# Side-chain edits in a nanobody against a MoaD/ThiS family protein

The target is a MoaD/ThiS family protein from Chloroflexota, a member of a group of small, ubiquitin-like sulfur carriers.

Target sequence: MAISVKLFMTLVPLSKSKKSNLSVDWFDGITAQHILEAEEFSEQDQEAIAVVINSVQAQPDDPLNDGDEVDLLVNLQGGSARQ

Starting nanobody: QVQLVESGGGLVQPGGSLRLSCAASGFSFGSSNILGSGWFRQAPGQGLEAVAAIFGNGGSTYYADSVKGRFTISRDNSKNTLYLQMNSLRAEDTAVYYCAAELRDPGRPNFSVEYWGQGTLVTVSS

The two are predicted to dock like this:
Amino acid sequence: MAISVKLFMTLVPLSKSKKSNLSVDWFDGITAQHILEAEEFSEQDQEAIAVVINSVQAQPDDPLNDGDEVDLLVNLQGGSARQ
Amino acid sequence: QVQLVESGGGLVQPGGSLRLSCAASGFSFGSSNILGSGWFRQAPGQGLEAVAAIFGNGGSTYYADSVKGRFTISRDNSKNTLYLQMNSLRAEDTAVYYCAAELRDPGRPNFSVEYWGQGTLVTVSS
């Protein structure tokens, strides 16, 4: 019972695991927020991370189902001046 | 269409050096649409690990602790090519090395898209 997580390449250096792909054990009530915290993204970085569940934009506190595919990537909302 | 093509891999003895190249087409490494570019590697039975990256179109860099001081990422915008200079190679550096870039997605402008090369094998062995 696992969730497949992909971190886009610009997030990988900021994560604890430094891995592009993770397998996360599913439990009832798990959200992308739990994954962000487990990877120790700073609170500031978490605000700039978009969550995509099964190819559909979602929120960090949306519940995840067993077998879900989660993409985490930089949210480019509001800015062309990113570094 | 975007394409990344790696070259420069091969067999080398411990302590040796290699320079990997990644030629890009369909975008410019110097473009304001680029979020980052870099090198990842995958050893047998392991996941993809970030080796080195350049953020933005020339901003800050990242190096994995295991390669810091030995590897240097660089870019030549006139040749639209990303490089990885690998010195003091160790057996633990044996892996397939992939070039990757993350760009703004023109169809979903708040989001990005990744492009990956096919990989080049580096074998460090006596």
């Amino acid at each position: 019972m696992a969730i497949s997580v992909k971190l886009f390449m610009t997030l990988v250096p900021l994560s604890k695991s430094k891995k592009s792909n993770l397998s996360v054990d599913w439990f009832d009530g798990i959200t992308a927020q739990h994954i962000l915290e487990a990877e120790e993204f700073s609170e500031q970085d978490q605000e700039a991370i978009a969550v995509v569940i099964n190819s559909v934009q979602a929120q960090p506190d949306d519940p995840l189902n067993d077998g879900d595919e989660v993409d985490l990537l930089v949210n480019l909302q509001g800015g062309s001046a990113r570094q | 269409q975007v394409q990344l093509v790696e070259s420069g891999g091969g067999l080398v003895q411990p302590g040796g050096s290699l320079r990997l190249s990644c030629a890009a087409s369909g975008f410019s490494f110097g473009s304001s649409n680029i979020l980052g570019s870099g090198w990842f590697r995958q050893a047998p039975g392991q996941g993809l690990e970030a080796v080195a990256a350049i953020f933005g179109n020339g901003g800050s860099t990242y190096y994995a602790d295991s390669v810091k001081g030995r590897f240097t990422i660089s870019r030549d915008n006139s040749k639209n090519t990303l490089y990885l200079q690998m010195n003091s190679l160790r057996a633990e550096d044996t892996a397939v090395y992939y070039c990757a870039a993350e760009l703004r997605d023109p169809g979903r402008p708040n989001f990005s898209v990744e492009y990956w090369g096919q990989g080049t094998l580096v074998t460090v062995s006596s």

The site is largely nonpolar. It spans the target's Phe8, a helical stretch carrying Met9, Thr10 and Pro13, a strand surface around Val52 and Leu73, and a loop containing Leu76. Target Lys6 and Lys18 add positive charge.

Structures and outcomes alike come from computational prediction of the interface, with nothing measured in the lab. Each design is compared with the best so far, called the template. Numbering is sequential along each chain, and all edits are in the binder.

## Leu35→Tyr + Arg108→Tyr

Predicted binding is stronger with Leu35→Tyr in CDR1 and Arg108→Tyr in CDR3, and this design becomes the template. Tyr35 keeps leucine's contact with target Leu76 and adds Val74. Arg108 only grazes the target, and Tyr108 has no lasting contact. Binder Glu102 gains a hydrogen bond to the target's Val74 backbone, while backbone bonds to target Ser20 and Leu76 disappear. This design alone cannot separate the two edits.

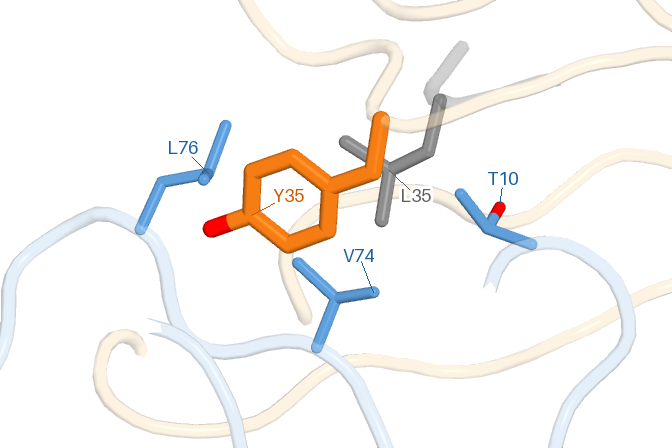
Leu35→Tyr beside target Thr10, Val74 and Leu76, with the old side chain gray, the new one orange and target residues blue. Only one of the repeated predictions is pictured each time, with dashes for its possible hydrogen bonds; the text goes by what most predictions agree on, which may be fewer bonds.

## Tyr108→Arg

The reversal Tyr108→Arg makes predicted affinity fall sharply. Arginine merely brushes target Ser55, while binder Glu102 loses target Val74 and binder Phe55 loses target Leu14. Tyr108 therefore matters despite lacking a steady contact, perhaps by shaping CDR3, and it stays.

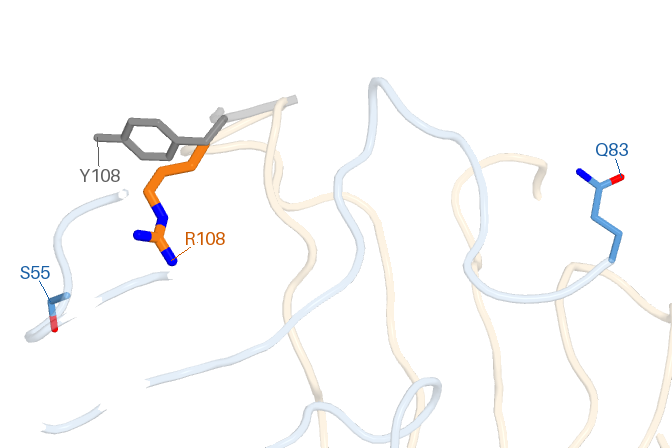
Tyr108→Arg with target Ser55 and Gln83.

## Asn110→Asp

With Asn110→Asp in CDR3, predicted binding is much weaker. The template's Asn110 makes a backbone hydrogen bond to target Asn75, but the variant cannot be placed reliably. Aspartate is similar in size, so its charge may be the difficulty.

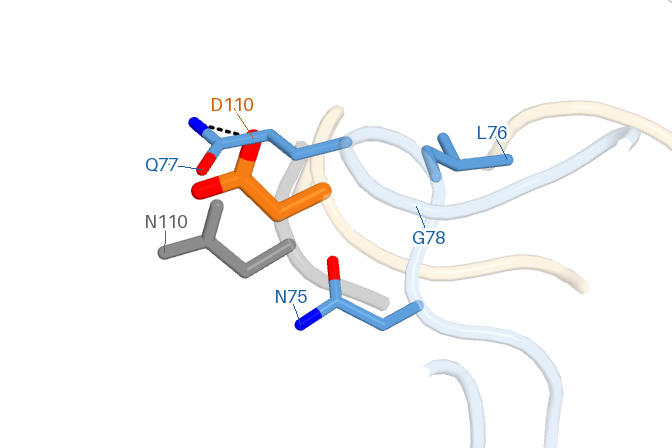
Asn110→Asp near target Asn75, Leu76 and Gln77.

## Phe111→His + Glu114→Asp

Predicted affinity falls steeply for the CDR3 pair Phe111→His + Glu114→Asp, and no dependable complex emerges. In the template, Phe111 covers target Val52, Gln57 and Leu73, while Glu114 forms a salt bridge with target Lys6 and a hydrogen bond to the Met9 backbone. Histidine's polarity or aspartate's shorter reach could each be responsible.

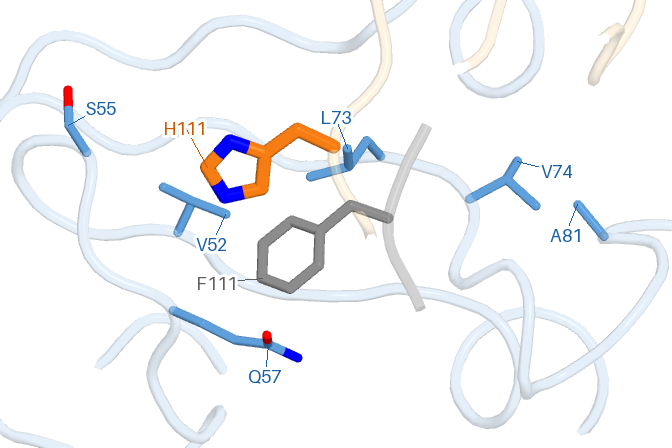
Phe111→His among target Val52, Gln57 and Leu73.

## Phe55→Thr

In CDR2, Phe55→Thr gives far weaker predicted binding. The phenyl ring lies against target Thr10, Pro13 and Leu14, whereas the threonine variant has no trustworthy placement. A small polar side chain probably cannot cover this helical patch.

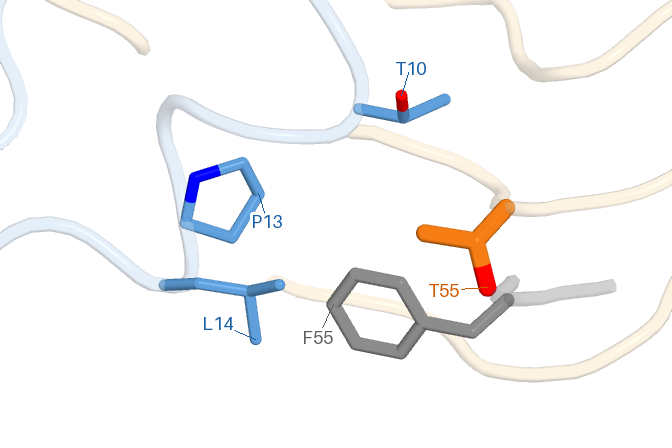
Phe55→Thr facing target Thr10, Pro13 and Leu14.

## Phe55→Met + Glu114→Trp

Combining Phe55→Met + Glu114→Trp causes a large fall in predicted affinity and leaves the binding geometry uncertain. Methionine replaces the flat ring on the target helix with a flexible chain, and bulky tryptophan cannot form the salt bridge to target Lys6. Either change could contribute.

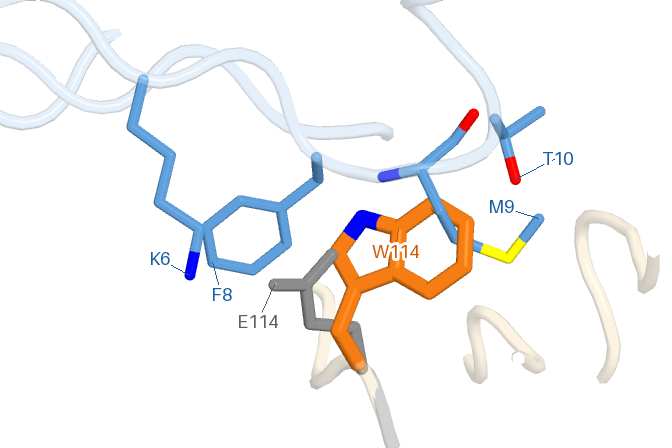
Glu114→Trp, laid onto the template's pose, near target Lys6, Phe8 and Met9.

## Ala53→Leu

Predicted binding is much weaker after Ala53→Leu in CDR2. Alanine scarcely reaches target Pro13, while leucine rests against both Met9 and Pro13. However, binder Phe40 loses target Val12, binder Tyr62 loses target Lys18, and binder Glu102 loses its bond to target Val74. The added bulk plausibly displaces the target from these other contacts.

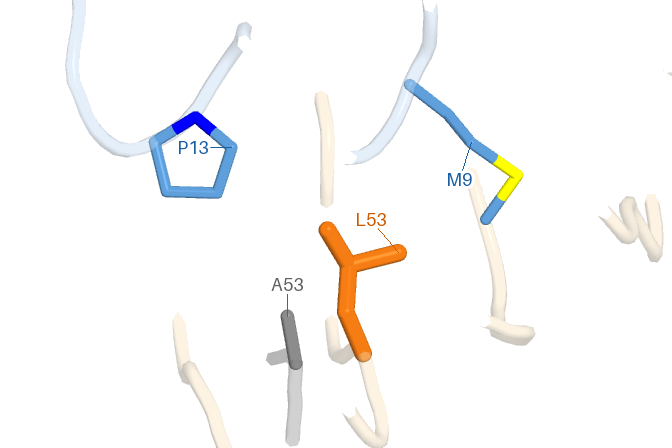
Ala53→Leu against target Met9 and Pro13.

## Tyr35→Ala + Glu102→Gly

Together, Tyr35→Ala + Glu102→Gly make predicted affinity fall greatly, with no reliable arrangement of the chains. The template's Glu102 contacts target Phe8 and Met9 and hydrogen-bonds to Thr10 and the Val74 backbone. Glycine has no side chain to sustain this network, a likely cause, although the ring at binder position 35 is removed too.

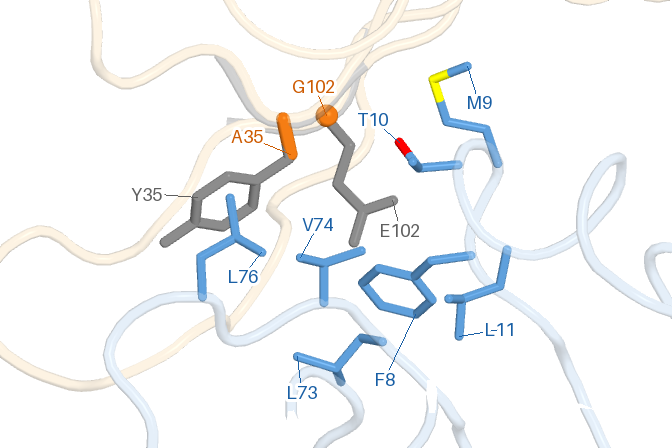
Glu102→Gly and Tyr35→Ala, laid onto the template's pose, with target Phe8, Met9, Thr10, Val74 and Leu76.

## Phe55→Ser + Glu102→Ile

The design carrying Phe55→Ser + Glu102→Ile shows far weaker predicted binding, and its position on the target is unresolved. Serine offers the target helix little nonpolar surface, and the isoleucine side chain cannot hydrogen-bond to target Thr10 or Val74. Both losses may count.

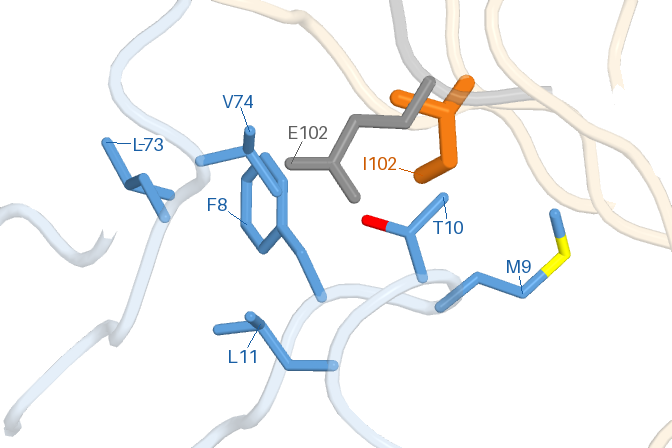
Glu102→Ile among target Phe8, Met9, Thr10 and Val74.

## Tyr35→Ile + Phe55→Trp

Predicted affinity falls with Tyr35→Ile + Phe55→Trp. Tryptophan keeps the helix contacts, reaches target Arg82 and hydrogen-bonds to the Thr10 backbone. Isoleucine retains target Leu76 but exchanges Val74 for Thr10. Elsewhere, binder Glu102 loses target Val74 and binder Trp116 loses target Met9, which may outweigh the gains.

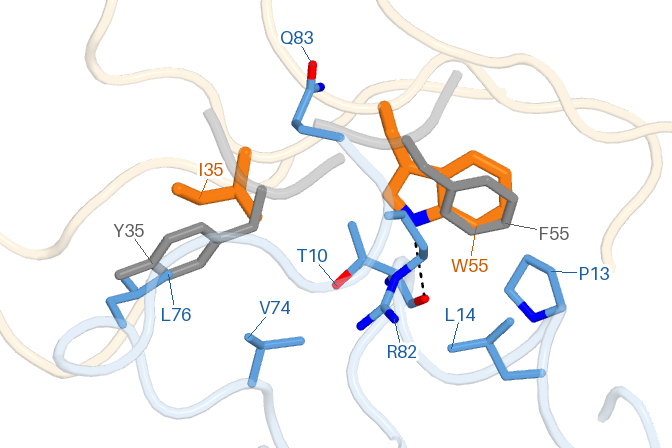
Phe55→Trp and Tyr35→Ile with target Thr10, Pro13, Leu14, Val74, Leu76 and Arg82.

## Tyr35→Ile + Tyr108→Arg

Pairing Tyr35→Ile + Tyr108→Arg yields weaker predicted binding. Isoleucine again trades target Val74 for Thr10, and arginine finds no stable partner. Binder Glu102 and Phe55 lose the same contacts as with Tyr108→Arg alone, suggesting that the arginine contributes.

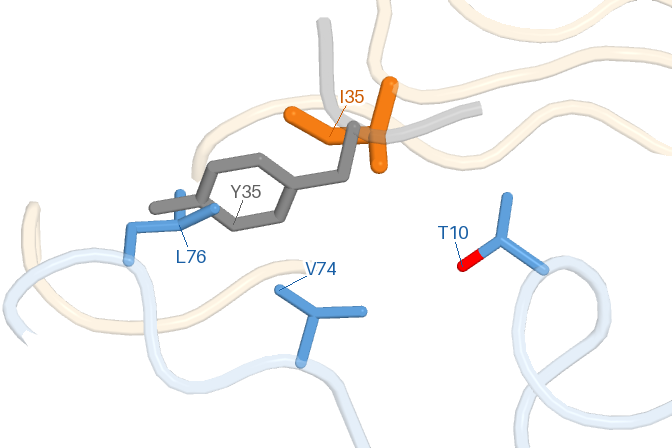
Tyr35→Ile beside target Thr10, Val74 and Leu76.

## Tyr35→Ala

Predicted affinity rises with Tyr35→Ala alone, making Ala35 with Tyr108 the new template. Alanine keeps target Val74 and Leu76 and adds Thr10, while binder Pro109 gains target Gln77. A small side chain may let CDR1 settle closer. The result also points to Glu102→Gly as the damaging edit in the earlier pair.

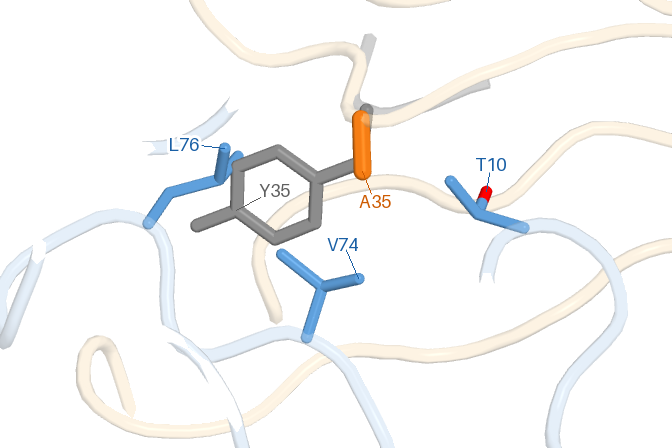
Tyr35→Ala beside target Thr10, Val74 and Leu76.

## Tyr62→Glu

The CDR2 edit Tyr62→Glu makes predicted binding much weaker, and the complex is no longer modelled with confidence. Tyrosine lies against target Pro13 and Lys18. Glutamate could in principle pair with the lysine, but the ring's broad surface appears more useful.

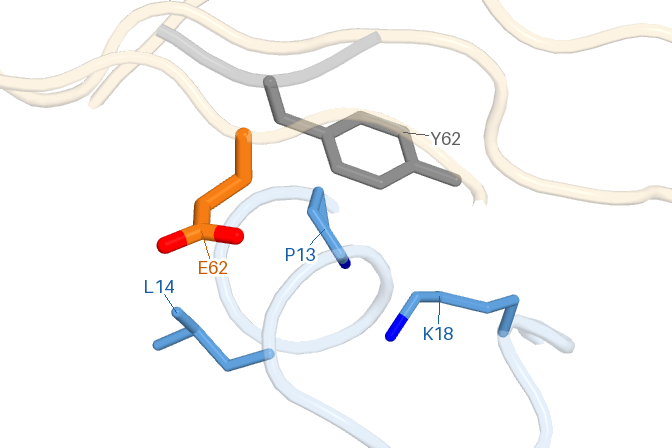
Tyr62→Glu near target Pro13, Leu14 and Lys18.

## Phe55→Leu

A steep fall in predicted affinity follows Phe55→Leu. Phenylalanine spans target Thr10, Pro13, Leu14 and Arg82 in this template, whereas leucine retains only Thr10. Hydrogen bonds from binder Gly36 to target Thr10 and from binder Glu102 to target Val74 also vanish. Hydrophobicity alone seems insufficient without the ring's shape and reach.

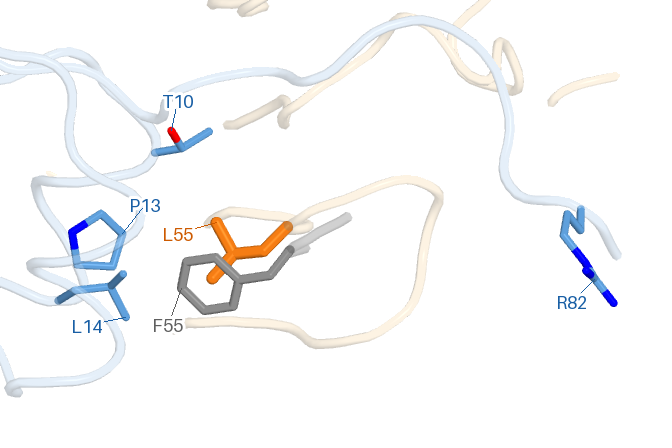
Phe55→Leu facing target Thr10, Pro13, Leu14 and Arg82.

## Gly38→Met + Glu114→Met

With Gly38→Met + Glu114→Met, predicted binding is far weaker and the docking is uncertain. Gly38 in CDR1 sits just within reach of target Met9, so a long side chain may crowd it. Methionine at binder position 114 removes the charge that pairs with target Lys6. Their separate effects are unknown.

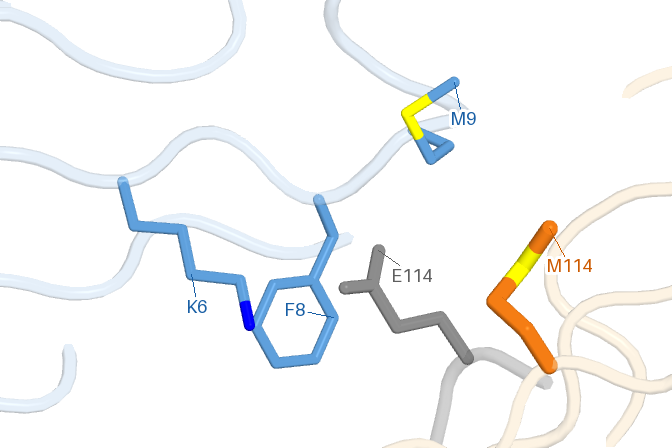
Glu114→Met near target Lys6, Phe8 and Met9.

## Asn110→Arg

Predicted affinity falls sharply with Asn110→Arg. Asparagine touches the target only lightly in this template, while Arg110 contacts target Gln77 and forms a backbone hydrogen bond with Leu76. Meanwhile, binder Ala35 loses target Val74, binder Gly36 its bond to target Thr10, and binder Phe55 its contact with target Leu14. The local gain may come at the cost of the wider fit.

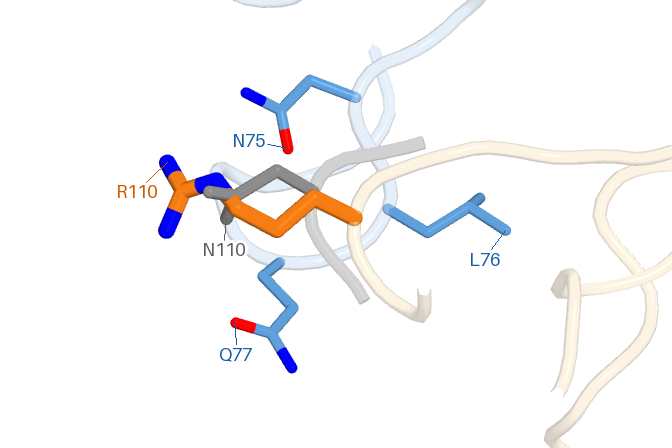
Asn110→Arg alongside target Asn75, Leu76 and Gln77.

## Val113→Met

Val113→Met in CDR3 leaves predicted binding much weaker, without a well-defined complex. Valine makes only a glancing contact with target Phe8, so the contacts do not explain a loss this large.

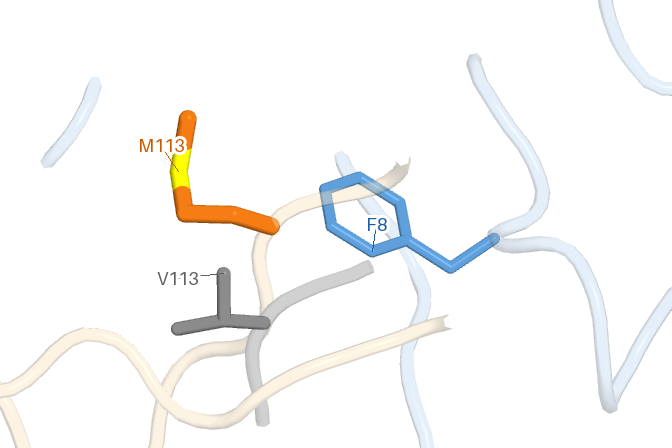
Val113→Met next to target Phe8.

## The final design: Leu35→Ala + Arg108→Tyr

The best design carries Leu35→Ala + Arg108→Tyr. Its predicted binding is much stronger than the starting nanobody's, and its interface is modelled with confidence.

Final sequence: QVQLVESGGGLVQPGGSLRLSCAASGFSFGSSNIAGSGWFRQAPGQGLEAVAAIFGNGGSTYYADSVKGRFTISRDNSKNTLYLQMNSLRAEDTAVYYCAAELRDPGYPNFSVEYWGQGTLVTVSS

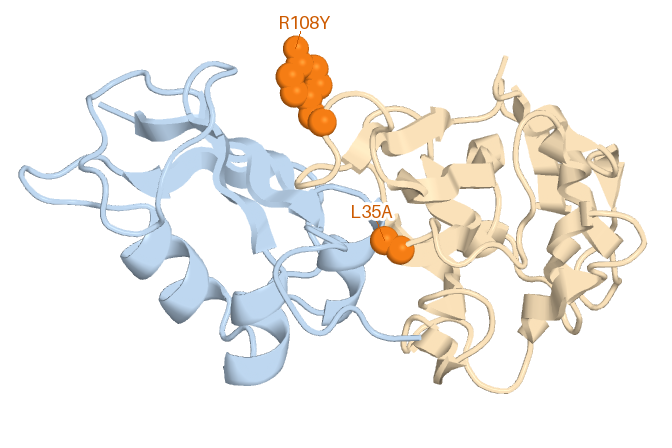
The final complex, with the target pale blue, the binder pale orange and the side chains from Leu35→Ala + Arg108→Tyr as orange spheres.

## What this target wants from a binder

The predictions favor aromatic rings against the target helix: binder Phe55 over Thr10, Pro13 and Leu14, and binder Tyr62 beside Pro13 and Lys18. In CDR3, they favor Glu102 for hydrogen bonds to target Thr10 and Val74, Glu114 for the salt bridge to target Lys6, and Phe111 for the nonpolar strand surface, although these three are changed only in paired edits. Alanine is the best side chain tried at binder position 35, and tyrosine is preferred over arginine at 108, apparently for an indirect reason.

On the binder, the predictions disfavor removing those rings or glutamates, adding bulk at Ala53 or Val113, and replacing Asn110 with aspartate or arginine. A new local contact is a poor guide by itself, since several designs gain one while losing contacts elsewhere. The favored arrangement holds the target helix and Val74 at the same time.